# Nanobody mutations against an ARID domain-containing protein

Target, an ARID domain-containing protein: GTPVNRIPIMAKQTLDLYELFRLVISKGGLVEVINKKLWREITKGLNLPSSITSAAFTLRTQYMKYLYPYECEKLKLSSLSELQSAIDGNRREGRRPGF

Starting nanobody (both chains are numbered sequentially): QVQLQESGGGLVQSGGSLRLSCAASRNIPEYLVMGWYRQAPGNQRELVASIITEGVTKYVDSVKGRFTISRDIAENTVYLQMNSLNPEDTAVYYCKGDLIEPPRFDDYWGKGTQVTVSS

Modelled complex:
Amino acid sequence: GTPVNRIPIMAKQTLDLYELFRLVISKGGLVEVINKKLWREITKGLNLPSSITSAAFTLRTQYMKYLYPYECEKLKLSSLSELQSAIDGNRREGRRPGF
Amino acid sequence: QVQLQESGGGLVQSGGSLRLSCAASRNIPEYLVMGWYRQAPGNQRELVASIITEGVTKYVDSVKGRFTISRDIAENTVYLQMNSLNPEDTAVYYCKGDLIEPPRFDDYWGKGTQVTVSS
Repeated sequence: GTPVNRIPIMAKQTLDLYELFRLVISKGGLVEVINKKLWREITKGLNLPSSITSAAFTLRTQYMKYLYPYECEKLKLSSLSELQSAIDGNRREGRRPGF
Repeated sequence: QVQLQESGGGLVQSGGSLRLSCAASRNIPEYLVMGWYRQAPGNQRELVASIITEGVTKYVDSVKGRFTISRDIAENTVYLQMNSLNPEDTAVYYCKGDLIEPPRFDDYWGKGTQVTVSS
């Protein structure tokens, strides 16, 4: 496969997309992270400042844009319909996006 | 060189059980995901079960409750326990290992082991 070779900047630190991918996959993939609300653990694993309240939304957005196609196509850990259901369920809880 | 070698396939009657083994050449924790896929004649290879770092497992619906994926780090082996087999489970079963070694993300496949379930 073709690896991700771009690294966006987040919180004045270079976002390590490889480590983001590794951490999310270790938890079972994007759908699992959303359903089990694991973004705080992911943020901690990336050594991002704990005071960033929007970190989960940013990480989810970056993962969906750059990494979820690889998770879905290469690892088959979830489907787009499962992802949509996880996002819809999270929104119905009235929580901040991604928490 | 990454090698995966399956064993444990064979002929079994409907309702029976088999246990597949996948011996890995790299230490099991180095793999981001390991899994079992199967391919019946004329079909695409399909996921059966995956096991991920931290022990998270995933299964396709048709095998839930009947198949169990597991790993033994000390023996460097991933297993697929297959119970309550039916003829629809007949396929070549492949072990897959996924490695991320930047800048590359590569997958590796075993050669497959035949599972045949008779009525």

All structures and binding effects here are computed rather than measured, and may be mistaken.

1. With S50W, the binder is predicted to bind the target less avidly. S50, in CDR2, has no steady contact with the target, and with tryptophan there the complex cannot be modelled reliably. The site may lack room for so large a ring. The starting design remains the baseline.

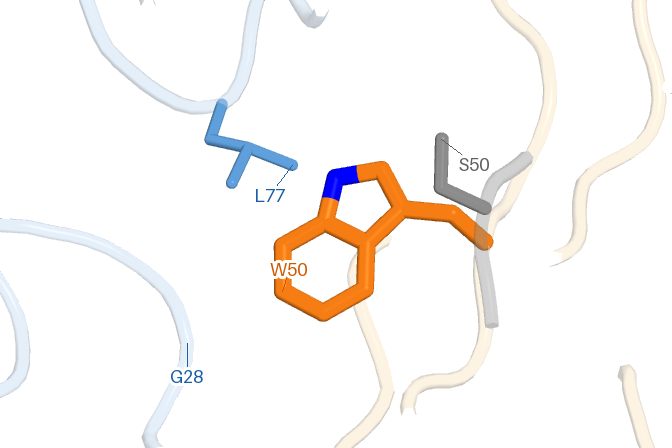
S50W near target G28 and L77, with the old side chain in gray, the new one in orange and target residues in blue. Dashes in these pictures mark polar contacts in a single prediction; only those that persist from model to model count as bonds in the text.

2. In the F105T variant, predicted recognition of the target is poorer. F105, in CDR3, rests against F21 on a target helix, whereas the variant finds no convincing placement. A small, polar threonine probably cannot replace that hydrophobic contact, and the mutation is dropped.

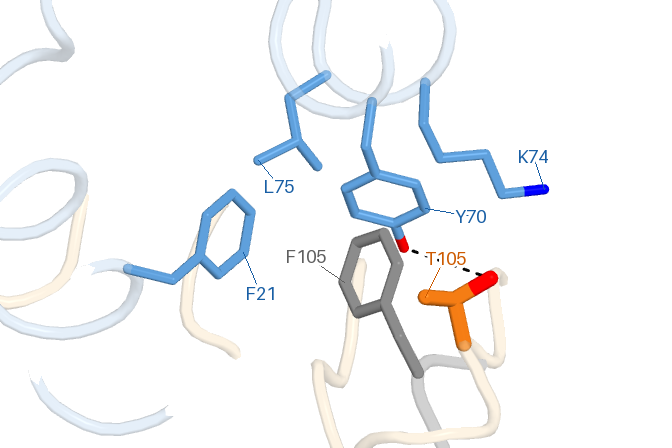
F105T beside target F21, Y70, K74 and L75.

3. As a result of T53D+I100V+R104S+F105R, predicted affinity toward the target falls. In the baseline, T53 in CDR2 touches target S26. In CDR3, I100 meets target Y18 and R22, F105 meets target F21, and R104 has no regular partner. The variant's binding mode is uncertain. Putting a charge at 105 is a plausible cost, but no mutation can be singled out, and none is kept.

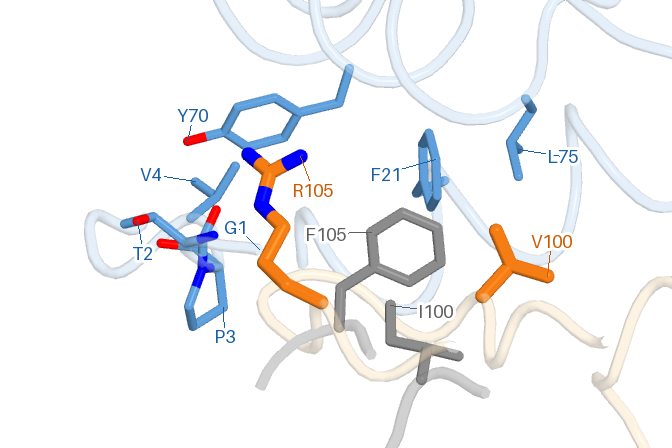
F105R and I100V overlaid on the baseline pose, near target F21, Y70 and L75.

4. With P29F+L32I+I52T+P102Y, the binder is expected to bind less tightly. P29 in CDR1 makes no lasting contact, but its neighbour L32 lies against target F21, R22 and I25. I52 in CDR2 covers target I25, S26, G28 and L77, and P102 in CDR3 meets target Y18. Several contact points change at once and no dependable pose results, so the cause is unresolved. The baseline stands.

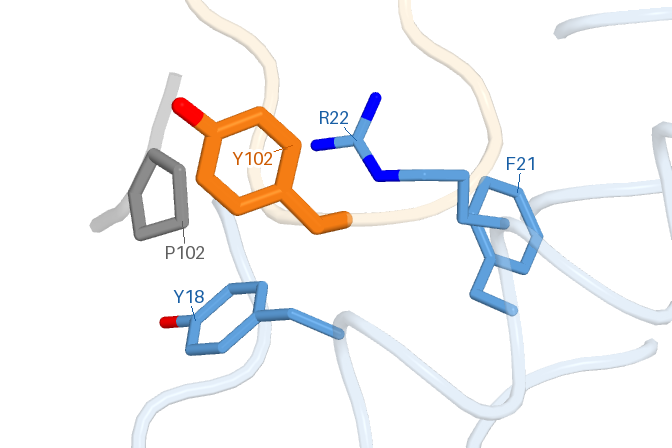
P102Y overlaid on the baseline pose, near target Y18, F21 and R22.

5. In the I52L variant, modelled recognition is essentially intact. Leucine keeps the contacts with target I25, G28 and L77 and gives up the one with S26. A hydrophobic side chain of equal size apparently serves about as well here despite its different branching. The baseline keeps I52.

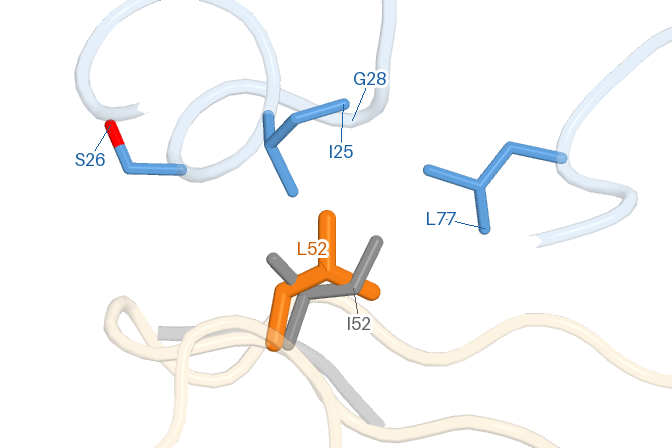
I52L among target I25, S26, G28 and L77.

6. As a result of I52M, the binder gains predicted affinity. Methionine touches the same target residues as isoleucine (I25, S26, G28 and L77), while nearby binder E54 gains a hydrogen bond to target S26. The flexible, unbranched chain may let CDR2 settle better against the end of the target helix. This design becomes the baseline.

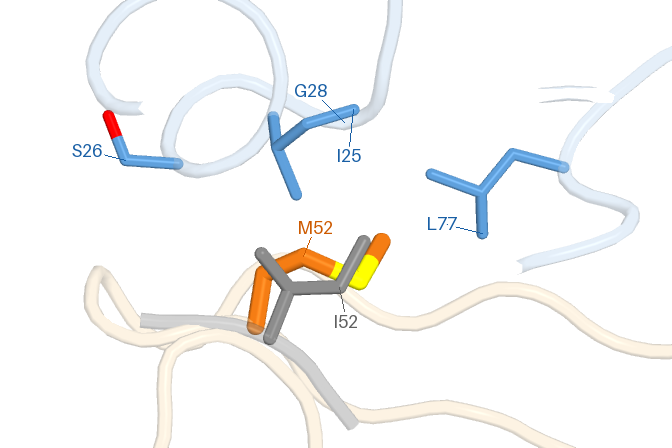
I52M among target I25, S26, G28 and L77.

7. With D107M, the binder is computed to hold the target less firmly. Neither side chain at this CDR3 position contacts the target consistently, yet binder F105 loses the packing against target K74 and L75 that it has in the current baseline. The effect seems indirect, perhaps through a change in loop shape. D107 stays.

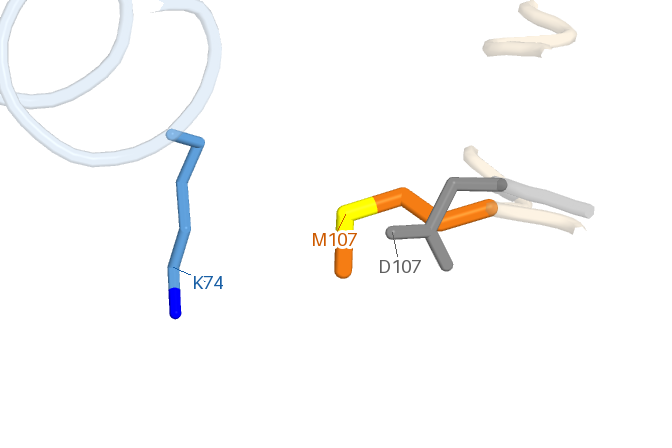
D107M with target K74.

8. In the I100L variant, recognition is predicted to be better. In the current baseline, I100 in CDR3 lies against target Y18 and F21, whereas leucine lies against R22 on the same helix. Moving the branch point outward may improve the fit along the arginine's nonpolar stem, though the contacts alone do not explain the gain. The new baseline carries I52M+I100L.

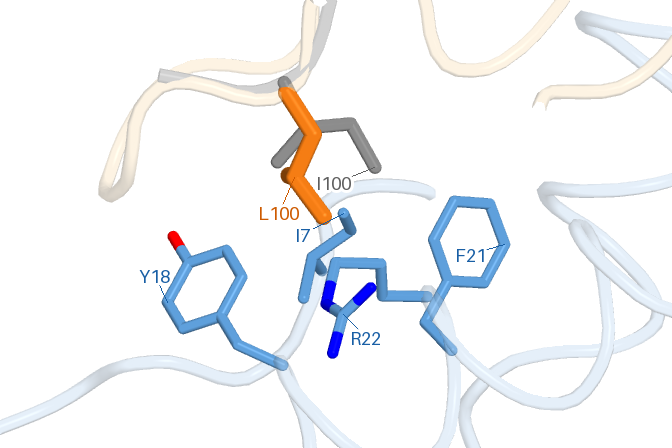
I100L beside target I7, Y18, F21 and R22.

9. As a result of D98H, computed affinity is about unchanged. Histidine touches target L75 from this CDR3 position just as aspartate does, so the negative charge appears dispensable. Binder K96 loses its hydrogen bond to the backbone of target K74, with no evident net cost. The baseline keeps D98.

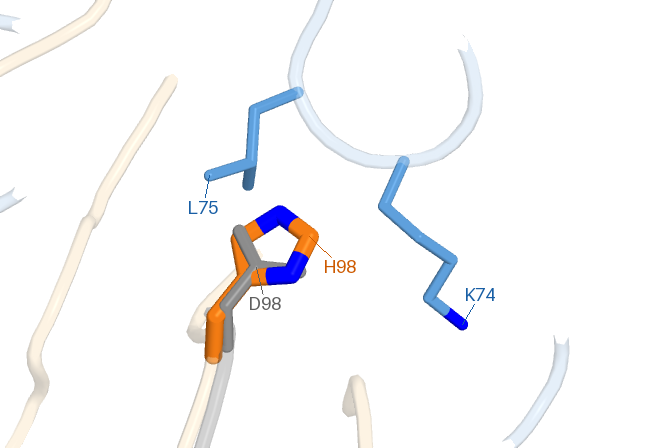
D98H beside target K74 and L75.

10. With F105G, the binder is predicted to bind far less avidly. F105 now nestles among target F21, Y70, K74 and L75, and its backbone hydrogen-bonds to K74. Glycine only grazes Y70 and K74. Binder L100 leaves target R22 for F21 and Y70 and gains a backbone hydrogen bond to Y18, but this does not compensate. Emptying a largely hydrophobic site is the likely cost, and the mutation is discarded.

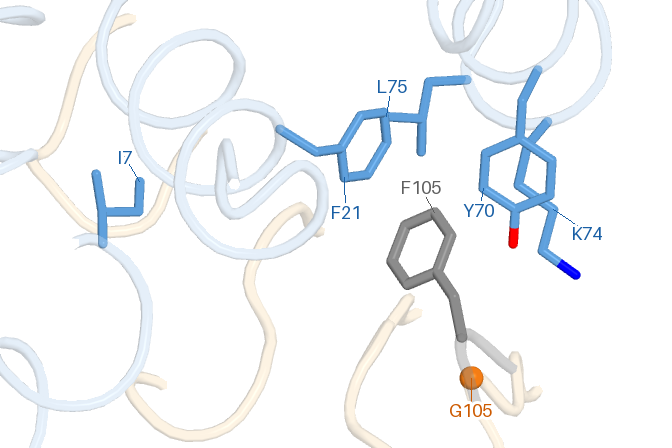
F105G among target I7, F21, Y70, K74 and L75.

11. In the L32I+D98Y+L100M+R104S variant, modelled recognition is poorer. I32 keeps target I25 but loses F21 and R22. Y98 still touches target L75 and hydrogen-bonds to the K74 backbone, while binder K96 loses its own bond there. M100 extends beyond target R22 to I7, Y18 and F21, with a backbone hydrogen bond to Y18, and S104 brushes target R6. The added contacts bring no net benefit, possibly because of the packing lost at 32, although the mutations are not separated. The baseline is unchanged.

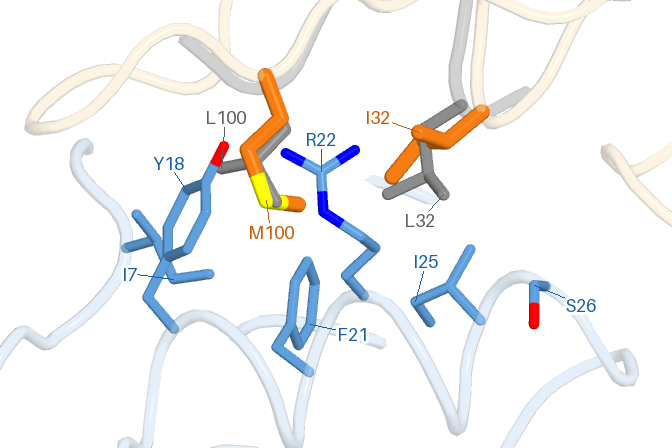
L100M and L32I beside target Y18, F21, R22 and I25.

12. As a result of M52T+K58R+P103H+F105L, predicted affinity rises. In CDR2, T52 gives up methionine's contacts with target I25 and L77, but stays against S26 and hydrogen-bonds to its backbone. R58 trades lysine's salt bridge with target E32 for one with E82, still touches L77, and hydrogen-bonds to the backbone of K76 and L77. In CDR3, L105 holds target F21, K74 and L75, without phenylalanine's Y70 contact or backbone bond to K74. H103 loses proline's faint touch on target Y18, binder P102 loosens from Y18, and L100 gains target F21. The new bonds to exposed backbone may drive the improvement, but the credit belongs to the set. All four mutations enter the baseline.

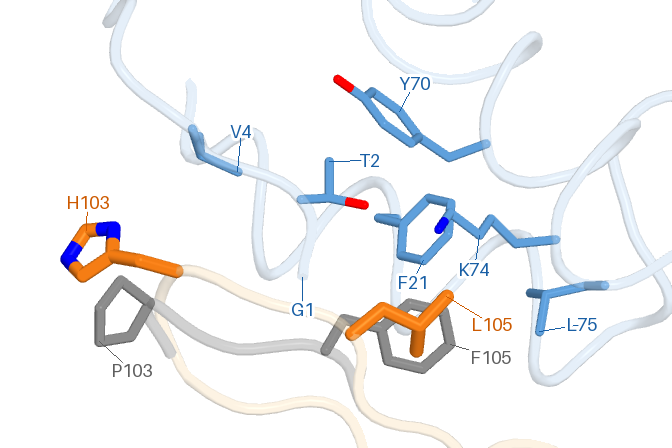
F105L and P103H with target residues including V4, F21, Y70, K74 and L75.

13. With K96Y, the binder is expected to bind far more weakly. K96, at the base of CDR3, hydrogen-bonds to the backbone of target K74, whereas tyrosine finds no stable partner. The pose shifts, and target K76 loses both its contact with framework L47 and its backbone bond to binder R58. Since design 9 loses the K96 bond at little cost, the bulky ring and the displacement probably matter more than that bond alone. K96 is retained.

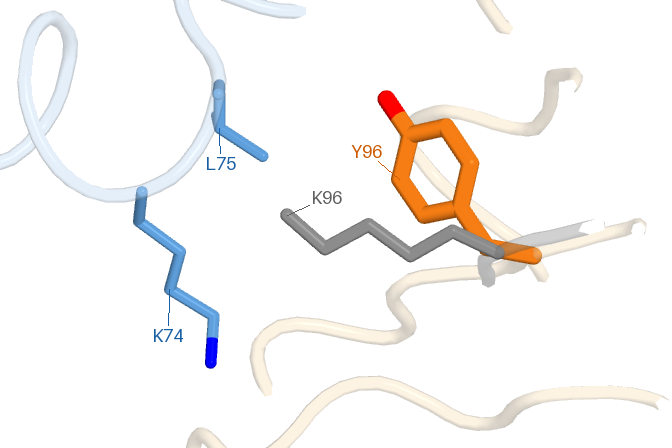
K96Y beside target K74 and L75.

14. In the V33I variant, recognition is computed to be poorer. V33 in CDR1 touches target L75, and isoleucine reaches both L75 and L77. The contacts do not explain the decline, though the extra carbon could crowd an already snug site. The baseline keeps valine.

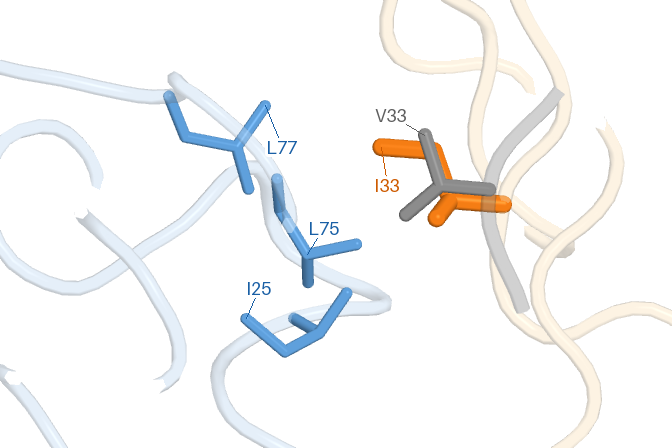
V33I beside target I25, L75 and L77.

15. As a result of S50D+V56P+R58Q+R104E, much predicted affinity is lost. In the baseline's CDR2, S50 skims target L77, V56 rests on K27 and G28, and R58 bonds to the K76 and L77 backbone and to E82. Binder R104 has no steady contact. The variant cannot be placed with confidence. Glutamine cannot form the salt bridge, proline may distort CDR2, and aspartate may sit poorly beside a leucine, but their shares are unknown. None of the mutations is kept.

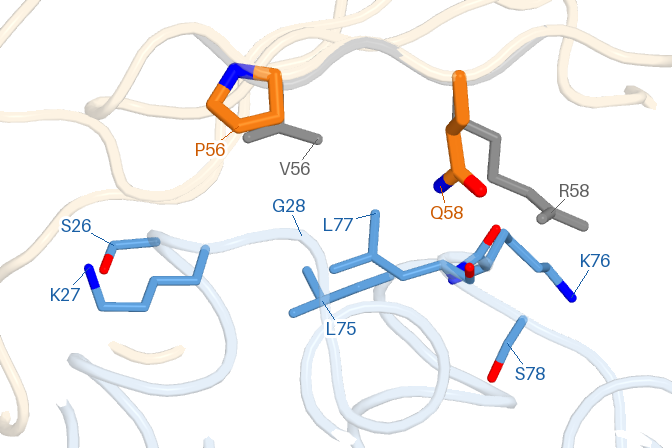
R58Q and V56P overlaid on the baseline pose, near target K27, G28, K76 and L77.

16. With V56I+P102G+L105H+D106G, the binder is modelled to bind less avidly. I56 keeps valine's contacts with target K27 and G28, position 102 still only grazes target Y18, and position 106 remains without a partner. The clearest change is at 105, where histidine leaves target F21, K74 and L75 to touch and hydrogen-bond with Y70. That may be a poor trade, though two new glycines could also loosen CDR3. The baseline stands.

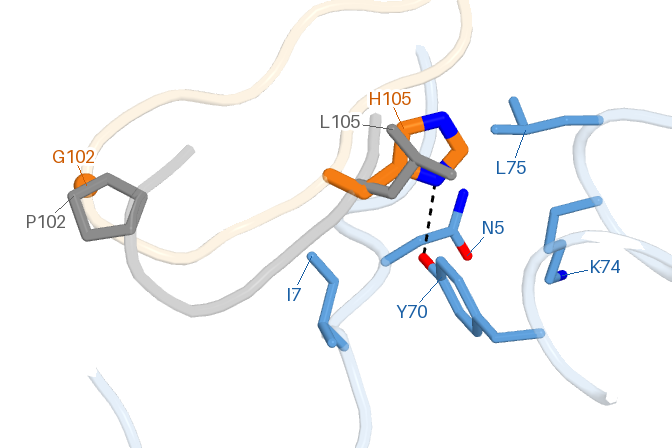
L105H and P102G near target I7, Y70, K74 and L75, with the baseline binder overlaid on the new pose.

17. In the L32R+K96R+E101K+L105K variant, predicted recognition is far poorer. Both leucines normally contact target F21, with L32 also on R22 and I25, and L105 on K74 and L75. Binder K96 bonds to the target's K74 backbone, and E101 lightly touches target Y18. No reliable complex emerges. Added positive charge probably suits neither the hydrophobic patch nor target R22 and K74 at its edges, though no single mutation is isolated. The set is dropped.

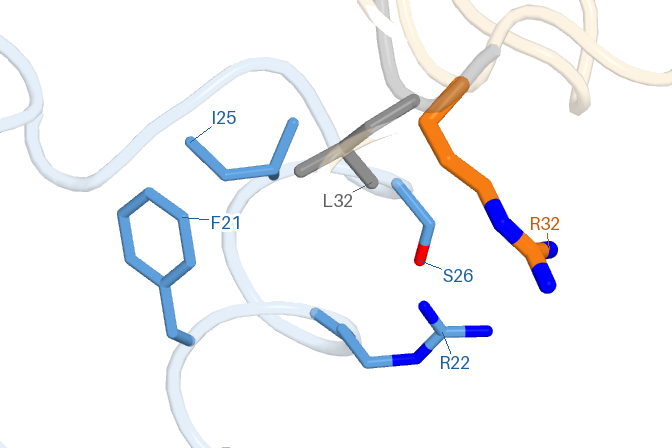
L32R beside target F21, R22, I25 and S26.

18. As a result of P102M, expected affinity is neither appreciably gained nor lost. Proline only brushes target Y18, and methionine is similarly peripheral, brushing R6 and Y18. Elsewhere, binder V33 gains target L77 and L100 gains a backbone hydrogen bond to target Y18, while L47 loses target K76. These changes may offset one another. The baseline keeps P102.

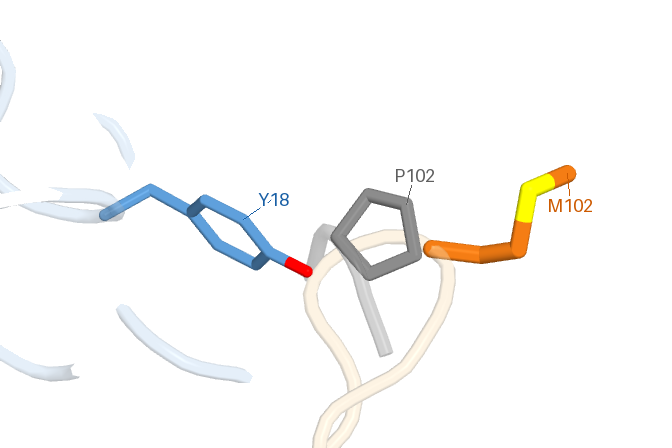
P102M beside target Y18.

19. With T52I, the binder is predicted to bind far less tightly. Isoleucine touches target S26 and K27 but has no hydroxyl to bond to the S26 backbone. Binder E54 loses its hydrogen bond to target S26, V56 loses target K27 and L47 loses target K76, although L105 gains packing and a backbone bond with target Y70. Isoleucine is accommodated in the starting design, so the preference for threonine may depend on the mutations acquired since. T52 stays.

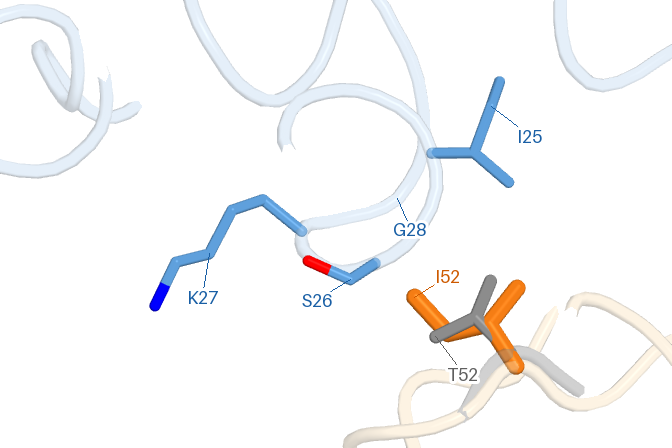
T52I among target I25, S26, K27 and G28.

The best design overall is design 12, which differs from the start by I52T+K58R+I100L+P103H+F105L. It is predicted to bind far better than the starting nanobody, and its interface is modelled with moderate confidence.

Final sequence: QVQLQESGGGLVQSGGSLRLSCAASRNIPEYLVMGWYRQAPGNQRELVASITTEGVTRYVDSVKGRFTISRDIAENTVYLQMNSLNPEDTAVYYCKGDLLEPHRLDDYWGKGTQVTVSS

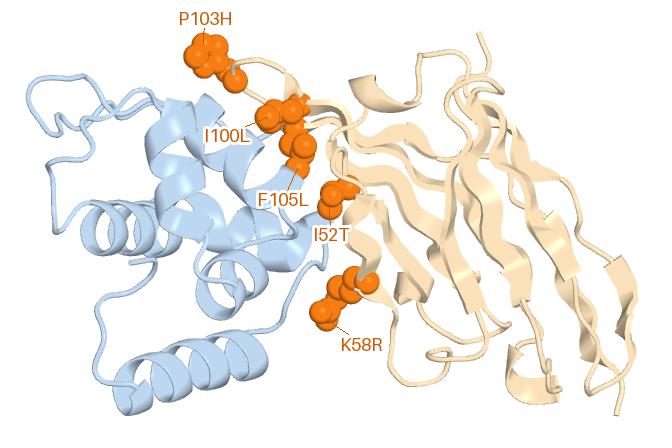
The final complex, with the target in pale blue, the binder in pale orange and side chains that differ from the start as orange spheres.

The predictions favor a binder that covers target Y18, F21, I25 and L75 with closely fitting hydrophobic side chains: leucine at binder positions 32 and 100, valine at 33, and leucine or phenylalanine at 105. Around this patch they favor polar groups that reach the target's backbone, with binder T52 bonding to target S26, R58 to K76 and L77, and K96 to K74. Salt bridges from binder E54 to target K27 and from R58 to target E82 complete the rim, along with packing by binder L47 and V56. Binder positions 98 and 102 have some latitude, accepting histidine and methionine respectively.

The predictions disfavor glycine or threonine at binder position 105, large aromatic rings at 50 and 96, isoleucine at 33, methionine at 107, and a return to isoleucine at 52 in the final design. Charge on the hydrophobic patch and removal of R58 also look best avoided, although that evidence comes only from combined mutations.